# Nanobody edits against a bacterial secretion system C-terminal sorting domain-containing protein

The nanobody covers a patch of β-strands and adjoining loops on this bacterial secretion system C-terminal sorting domain-containing protein, where aliphatic and aromatic side chains lie beside lysines. All structures and outcomes here are predictions, with no binding experiments behind them.

Target: MLYLDDMQTDIVVPVNEETNKLPNKFLLSQNYPNPFNPTTTIKYTIQTPLNHPFAKRGNTRGIPISLKVYDVLGREVATLVNKKQKPGAYKVEFNASNLPSGVYLYKLKAGSFVQVKKMILLK

Starting nanobody: EVQLVESGGGLVQPGGSLRLSCAASGFPFFLYPMSWVRQAPGKGLEWVATISDSGGSTDYVDSVKGRFTISRDNAKKSLYLQMNSLRAEDTAVYYCAAGAYESSLKESLYVYRGQGTLVTVSS

Predicted complex (target, then binder):
């Protein structure tokens, strides 16, 4: 049986079962303000997954996180975060004083997780 | 709006070949790792292959290594799966997905998924 779902914005879940969906381990928020001039704030969260009982081993060292900004041609124009981070809520200020007005993309990579959002610089 | 539209499925004899395509729109395709996943009739989803955002790195489930090749064309916003030496057990609906599979954790991190294309391998 085909699952005829055009689009999902969430993690793929097993069919035929109302199971615990994977928690939102990572959330990349829309920047604010948007449009912005020349500064904006980007927020994201890193959460501990709901785990097996043996998660008590406590991997508290953090996971590799990068938050990078690209123009619409795919050129990297900024790196805002590039370090290991523990679970938590984070915010980062982006200052685009030296960039032209236009559309920019910001990409969160958290381990293997990737999410991209769009922001509009309007000087 | 995000769209992932698969095509290229059909009926093929064992030992035959098929090339699947996935047309992407509505999101910055070039910044996402992309995956193929499949679902055999009456079975759960199985990860098949993942390709990095640049196309420089690929990974496959063991059962398809040497037979299947994942590729992408970022200019055309397209993802491909060349399937050679097809076997009856390859019969499934094949889905294009934005996101990666973490094989060491057996964990999928897909953000978007298409509706699928049916591949039937039968004499």
């Amino acid at each position: 049986m085909l699952y005829l779902d055009d689009m999902q914005t969430d993690i793929v879940v097993p069919v035929n079962e109302e199971t615990n969906k994977l928690p939102n381990k990572f959330l990349l928020s829309q920047n604010y303000p948007n449009p912005f001039n020349p500064t904006t704030t980007i927020k994201y969260t890193i959460q501990t997954p709901l785990n097996h009982p043996f998660a008590k081993r406590g991997n508290t060292r953090g996971i590799p996180i990068s938050l990078k900004v690209y123009d619409v041609l795919g050129r990297e124009v900024a790196t805002l975060v590039n370090k290991k981070q523990k679970p938590g809520a984070y915010k980062v200020e982006f200052n685009a004083s030296n960039l032209p007005s236009g559309v920019y993309l910001y990409k969160l990579k958290a381990g293997s997780f990737v999410q991209v959002k769009k922001m509009i610089l309007l000087k | 709006e995000v769209q992932l539209v698969e095509s290229g499925g059909g009926l093929v004899q064992p030992g035959g070949s098929l090339r699947l395509s996935c047309a992407a729109s509505g999101f910055p395709f070039f910044l996402y790792p992309m995956s193929w996943v499949r679902q055999a009739p009456g079975k759960g989803l199985e990860w098949v292959a993942t390709i990095s955002d640049s196309g420089g790195s690929t990974d496959y489930v063991d059962s398809v290594k040497g037979r299947f090749t994942i590729s992408r064309d970022n200019a055309k916003k397209s993802l491909y799966l060349q399937m050679n030496s097809l076997r009856a057990e390859d019969t499934a609906v094949y889905y294009c997905a934005a996101g990666a599979y973490e094989s060491s954790l057996k964990e999928s991190l897909y953000v978007y998924r298409g509706q699928g294309t049916l591949v039937t391998v039968s004499s």

Numbering is sequential along each chain, not an antibody scheme. Initially, the binder's CDR1 covers target Tyr70, Gly74, Leu105, Lys107 and Val114 through Val116. CDR2 also meets target Lys107, while CDR3's partners include target Ser112 and Phe113. Each mutant is built on and compared with the best design so far, called the reference.

## 1. Tyr110 to Leu

Changing CDR3 Tyr110 to Leu leaves the ranking about level, and the reference stays. The ring rests on target Val12, whereas leucine finds no lasting partner in a shifted pose. That contact seems to contribute little.

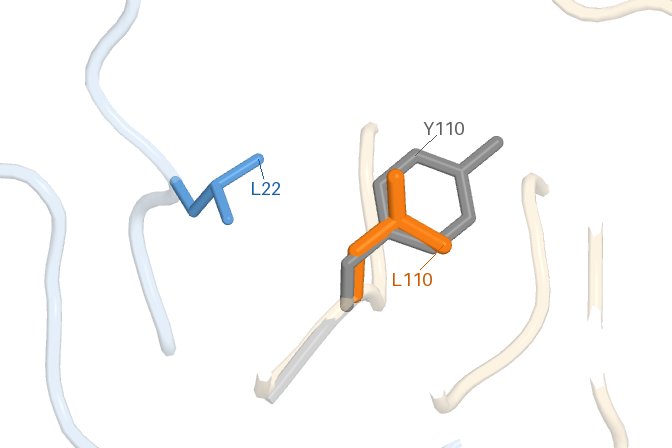
Tyr110 to Leu near target Leu22, old binder overlaid on the new pose, with the old side chain gray, the new orange and target residues blue. Only one of the repeated predictions is pictured each time, with dashes for its possible hydrogen bonds; the text follows the consensus of the predictions, so the two can differ.

## 2. Glu102 to Asp

With Glu102 to Asp in CDR3, the mutant ranks higher and becomes the reference. The pose shifts, and aspartate keeps the hydrogen bond to target Ser112 while also packing against it. Being a methylene shorter may let the acid sit more snugly.

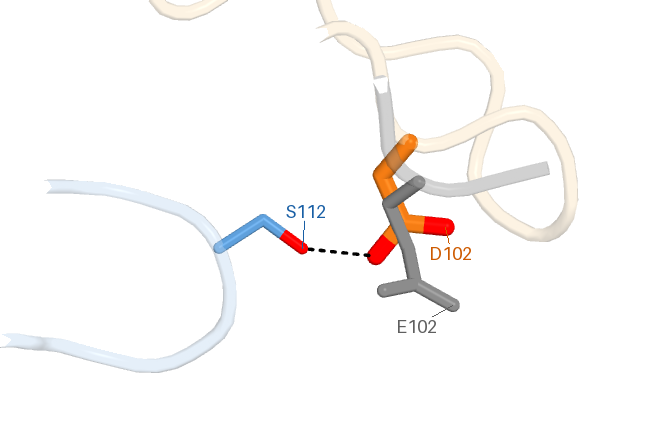
Glu102 to Asp beside target Ser112.

## 3. Leu109 to Val

Leu109 to Val in CDR3 ranks far lower. Leucine lies against target Ser112 and Phe113, but the valine mutant cannot be placed reliably. Valine is also hydrophobic, so its branching next to the backbone, along with its shorter reach, may be responsible.

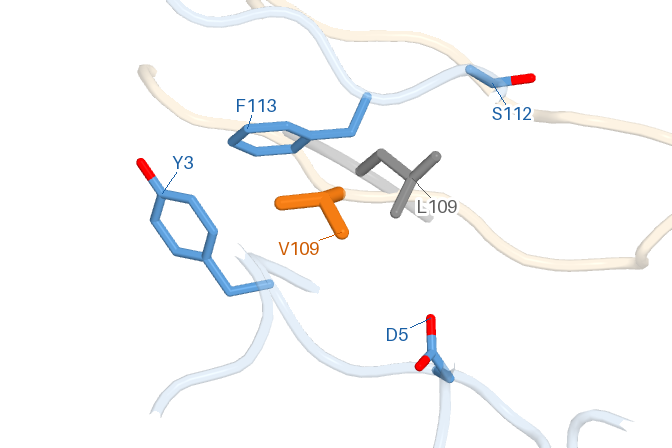
Leu109 to Val, overlaid on the earlier pose near target Ser112 and Phe113.

## 4. Asp53 to Trp

By the model, Asp53 to Trp in CDR2 makes binding far less likely. Aspartate forms a salt bridge with target Lys107, and no convincing pose emerges with tryptophan. A bulky neutral ring cannot replace that charge pairing and may crowd the site.

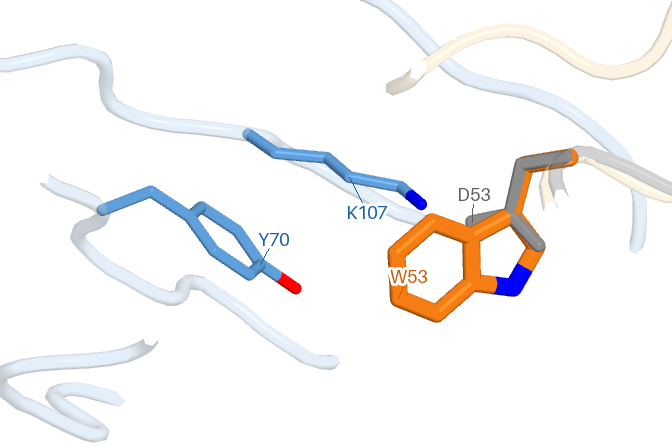
Asp53 to Trp, overlaid on the earlier pose near target Tyr70 and Lys107.

## 5. Val111 to Tyr

The CDR3 edit Val111 to Tyr ranks lower. Valine only grazes target Phe113 and Val114, and the mutant's placement is uncertain. There may be too little room for a ring.

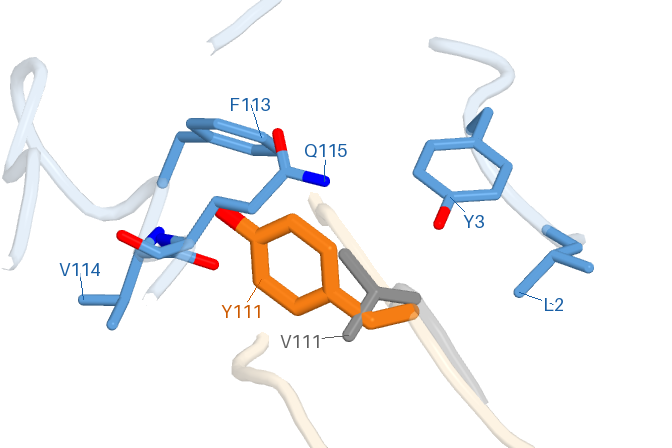
Val111 to Tyr, overlaid on the earlier pose near target Phe113, Val114 and Gln115.

## 6. Glu107 to Asp

Shortening CDR3 Glu107 to Asp sends the design far down the ranking. Glutamate pairs with target Lys25 in the starting design, but in the reference it merely brushes target Pro49. The mutant has no dependable pose, and so slight a contact does not explain the drop.

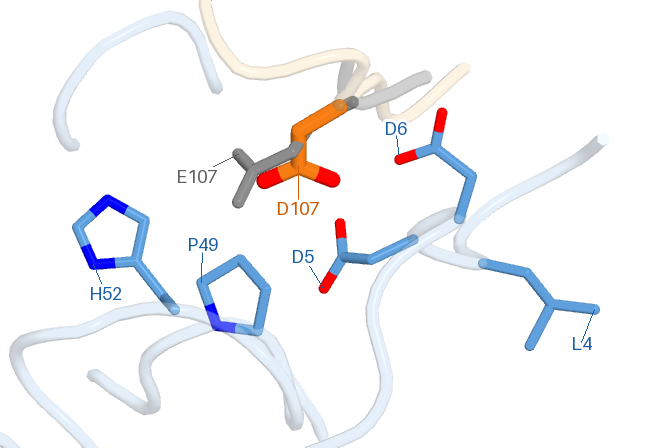
Glu107 to Asp, overlaid on the earlier pose near target Asp5, Asp6 and Pro49.

## 7. Tyr32 to Lys

Tyr32 to Lys in CDR1 is far less likely to bind, by the model. Tyrosine lies along target Val114, Gln115 and Val116 and hydrogen-bonds to the Val116 backbone. Lysine leaves the pose unresolved, probably because a flexible, charged chain covers this strand poorly.

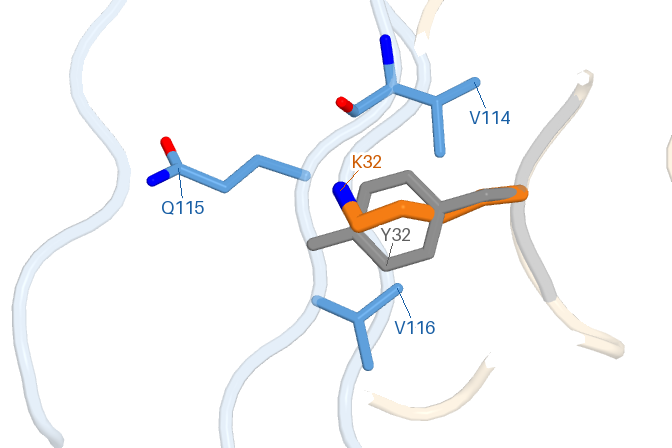
Tyr32 to Lys, overlaid on the earlier pose along target Val114, Gln115 and Val116.

## 8. Ala100 to Tyr

A much lower ranking follows Ala100 to Tyr in CDR3. Alanine sits just within reach of target Ser112, while tyrosine yields no trustworthy arrangement. A small residue may be needed for the loops to approach each other.

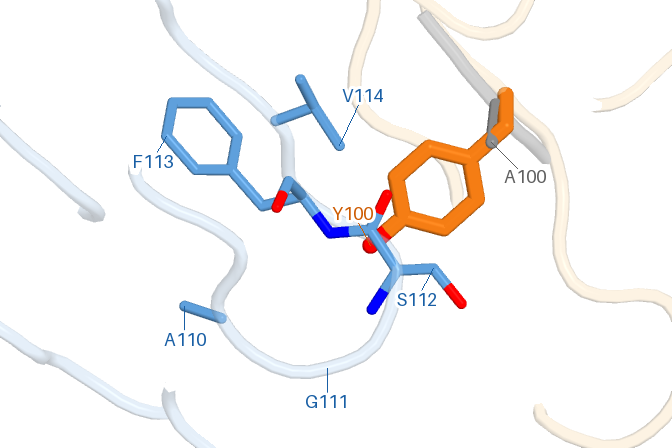
Ala100 to Tyr, overlaid on the earlier pose near target Gly111, Ser112 and Phe113.

## 9. Asp53 to Glu

Asp53 to Glu in CDR2 ranks higher and joins Asp102 in the reference. The salt bridge to target Lys107 persists as the pose shifts. The longer side chain plausibly delivers the same charge at a more comfortable distance.

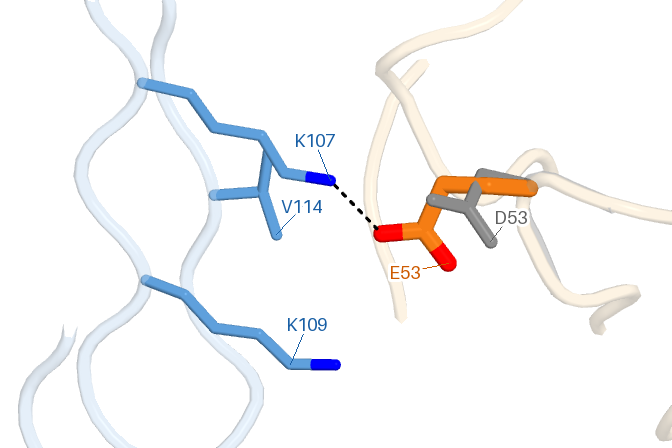
Asp53 to Glu near target Lys107 and Lys109, old binder overlaid on the new pose.

## 10. Tyr32 to Arg

Changing CDR1 Tyr32 to Arg lowers the ranking. Arginine still touches target Val116 but gives up Val114, Gln115 and the backbone hydrogen bond. In the shifted pose, binder Pro28 leaves target Val116, and binder Leu109 leaves target Ser112. Binder Ala100, Asp102 and Glu107 gain contacts around target Ser112 and Phe113, apparently too little to compensate.

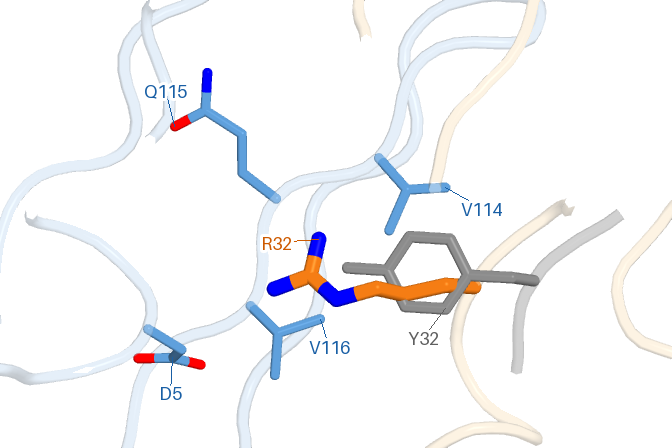
Tyr32 to Arg beside target Val114, Gln115 and Val116.

## 11. Val111 to Pro

The mutant carrying Val111 to Pro in CDR3 ranks far lower. In the current reference, valine leans on target Phe113. Proline holds no steady contact, the pose moves, and binder Leu109 loses target Ser112. Proline's constrained backbone may distort the loop.

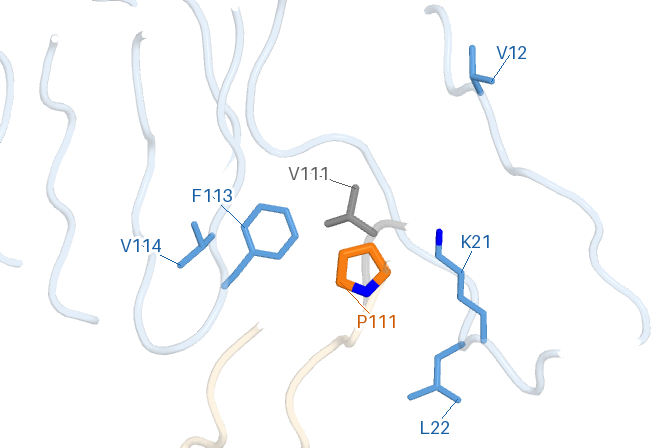
Val111 to Pro near target Phe113 and Val114.

## 12. Val111 to Tyr

Val111 to Tyr, now alongside binder Glu53, again ranks lower. Tyrosine trades target Phe113 for Val114 and Gln115, hydrogen-bonding to the Val114 backbone. As the pose shifts, binder Tyr32 loses target Gln115 and its hydrogen bond to Val116, and binder Leu109 loses target Ser112. The new contacts appear to displace more useful ones.

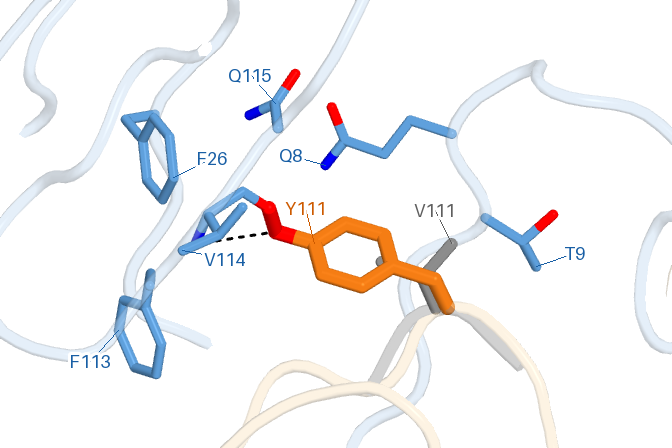
Val111 to Tyr near target Phe113, Val114 and Gln115, old binder overlaid on the new pose.

## 13. Tyr110 to Ile

The model rates Tyr110 to Ile in CDR3 less likely to bind. Tyrosine now rests on target Leu22, whereas isoleucine meets Val12 in a shifted pose. Binder Tyr32 and Leu109 suffer the same losses as in mutant 12. Since leucine is tolerated in the starting design, isoleucine's β-branching or the changed background may matter.

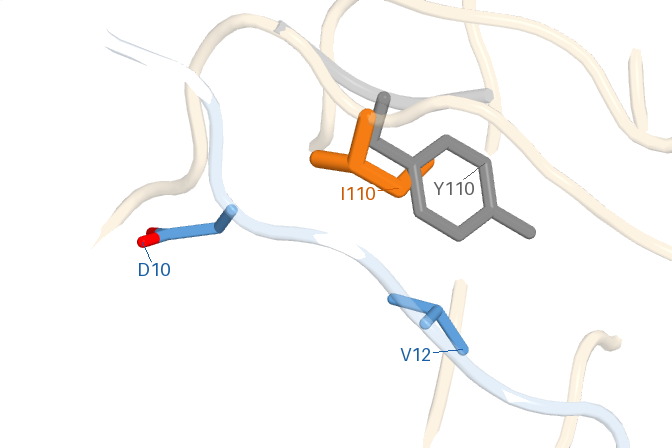
Tyr110 to Ile near target Asp10 and Val12, old binder overlaid on the new pose.

## 14. Tyr112 to His

Tyr112 to His, at the end of CDR3, ranks below the reference. Tyrosine lies against target Lys21, but histidine has no stable partner, and the altered pose separates binder Leu109 from target Ser112. The larger ring may better cover the lysine's hydrocarbon stem.

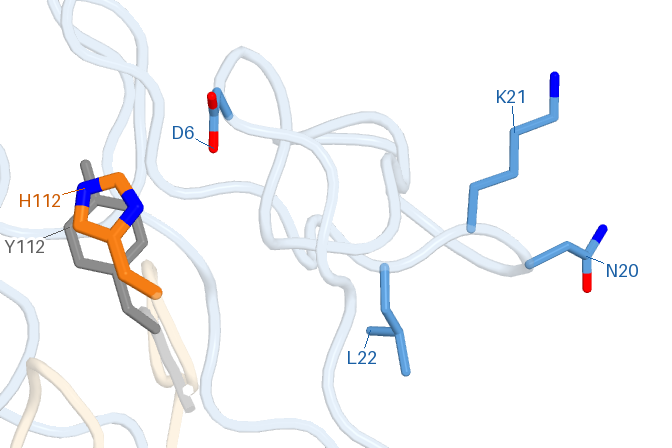
Tyr112 to His near target Asn20, Lys21 and Leu22.

## 15. Leu109 to Gly

Trimming CDR3 Leu109 to Gly gives a lower ranking. Leucine now nestles against target Phe26, Ser112 and Phe113, while glycine only skims the latter two. The pose moves, and binder Asp102 stops packing against target Ser112. Removing the side chain probably leaves this aromatic patch uncovered.

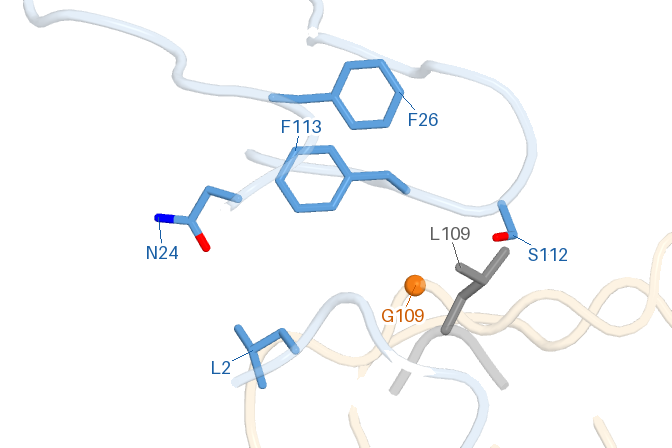
Leu109 to Gly near target Phe26, Ser112 and Phe113.

## 16. Leu109 to Tyr

Leu109 to Tyr in CDR3 is more likely to bind, by the model, and is kept. Although the pose shifts, tyrosine meets the same target residues: Phe26, Ser112 and Phe113. The partners alone do not explain the gain, but a broad ring may fit the phenylalanines better.

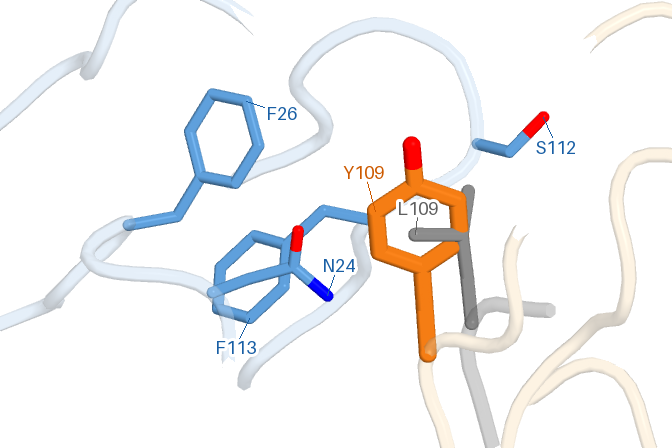
Leu109 to Tyr near target Phe26, Ser112 and Phe113.

## What this target wants

Mutant 16 is the best design overall. It carries Asp53 to Glu, Glu102 to Asp and Leu109 to Tyr and ranks far above the start, with moderate confidence in its predicted interface.

Final nanobody: EVQLVESGGGLVQPGGSLRLSCAASGFPFFLYPMSWVRQAPGKGLEWVATISESGGSTDYVDSVKGRFTISRDNAKKSLYLQMNSLRAEDTAVYYCAAGAYDSSLKESYYVYRGQGTLVTVSS

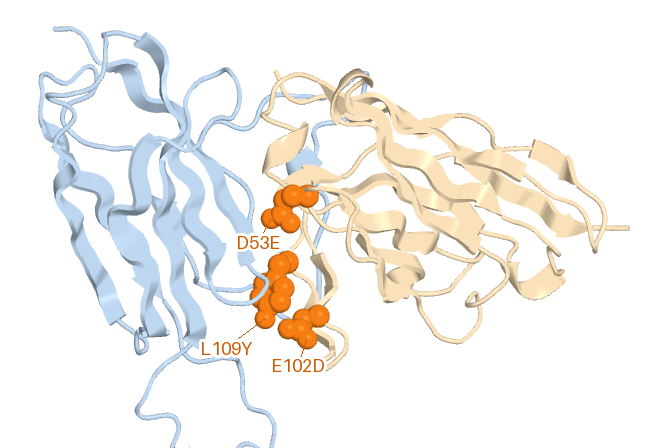
The final complex, target pale blue and binder pale orange, with side chains that differ from the start as orange spheres.

The predictions favor a hydrophobic CDR1 over the target's strands, with Tyr32 rather than a positive residue along target Val114 through Val116. Binder Pro28, Phe30, Leu31 and Pro33 also supply packing, though no edit tests them.

Binder position 53 does best with an acid, preferably glutamate, which pairs with target Lys107 and Lys109 in the final design. In CDR3, the shorter Asp102 suits target Ser112, and aromatic Tyr109 suits target Phe26 and Phe113. Also present but untested are a hydrogen bond from binder Ser108 to target Asn20 and a salt bridge from framework Arg113 to target Glu18.

Elsewhere in the binder, the predictions favor keeping Ala100, Glu107, Val111 and Tyr112. They argue against bulky rings at 53, 100 and 111, proline at 111, isoleucine at 110, and valine or glycine at 109. They also disfavor new contacts that come at the expense of Tyr32's hold on the target strand.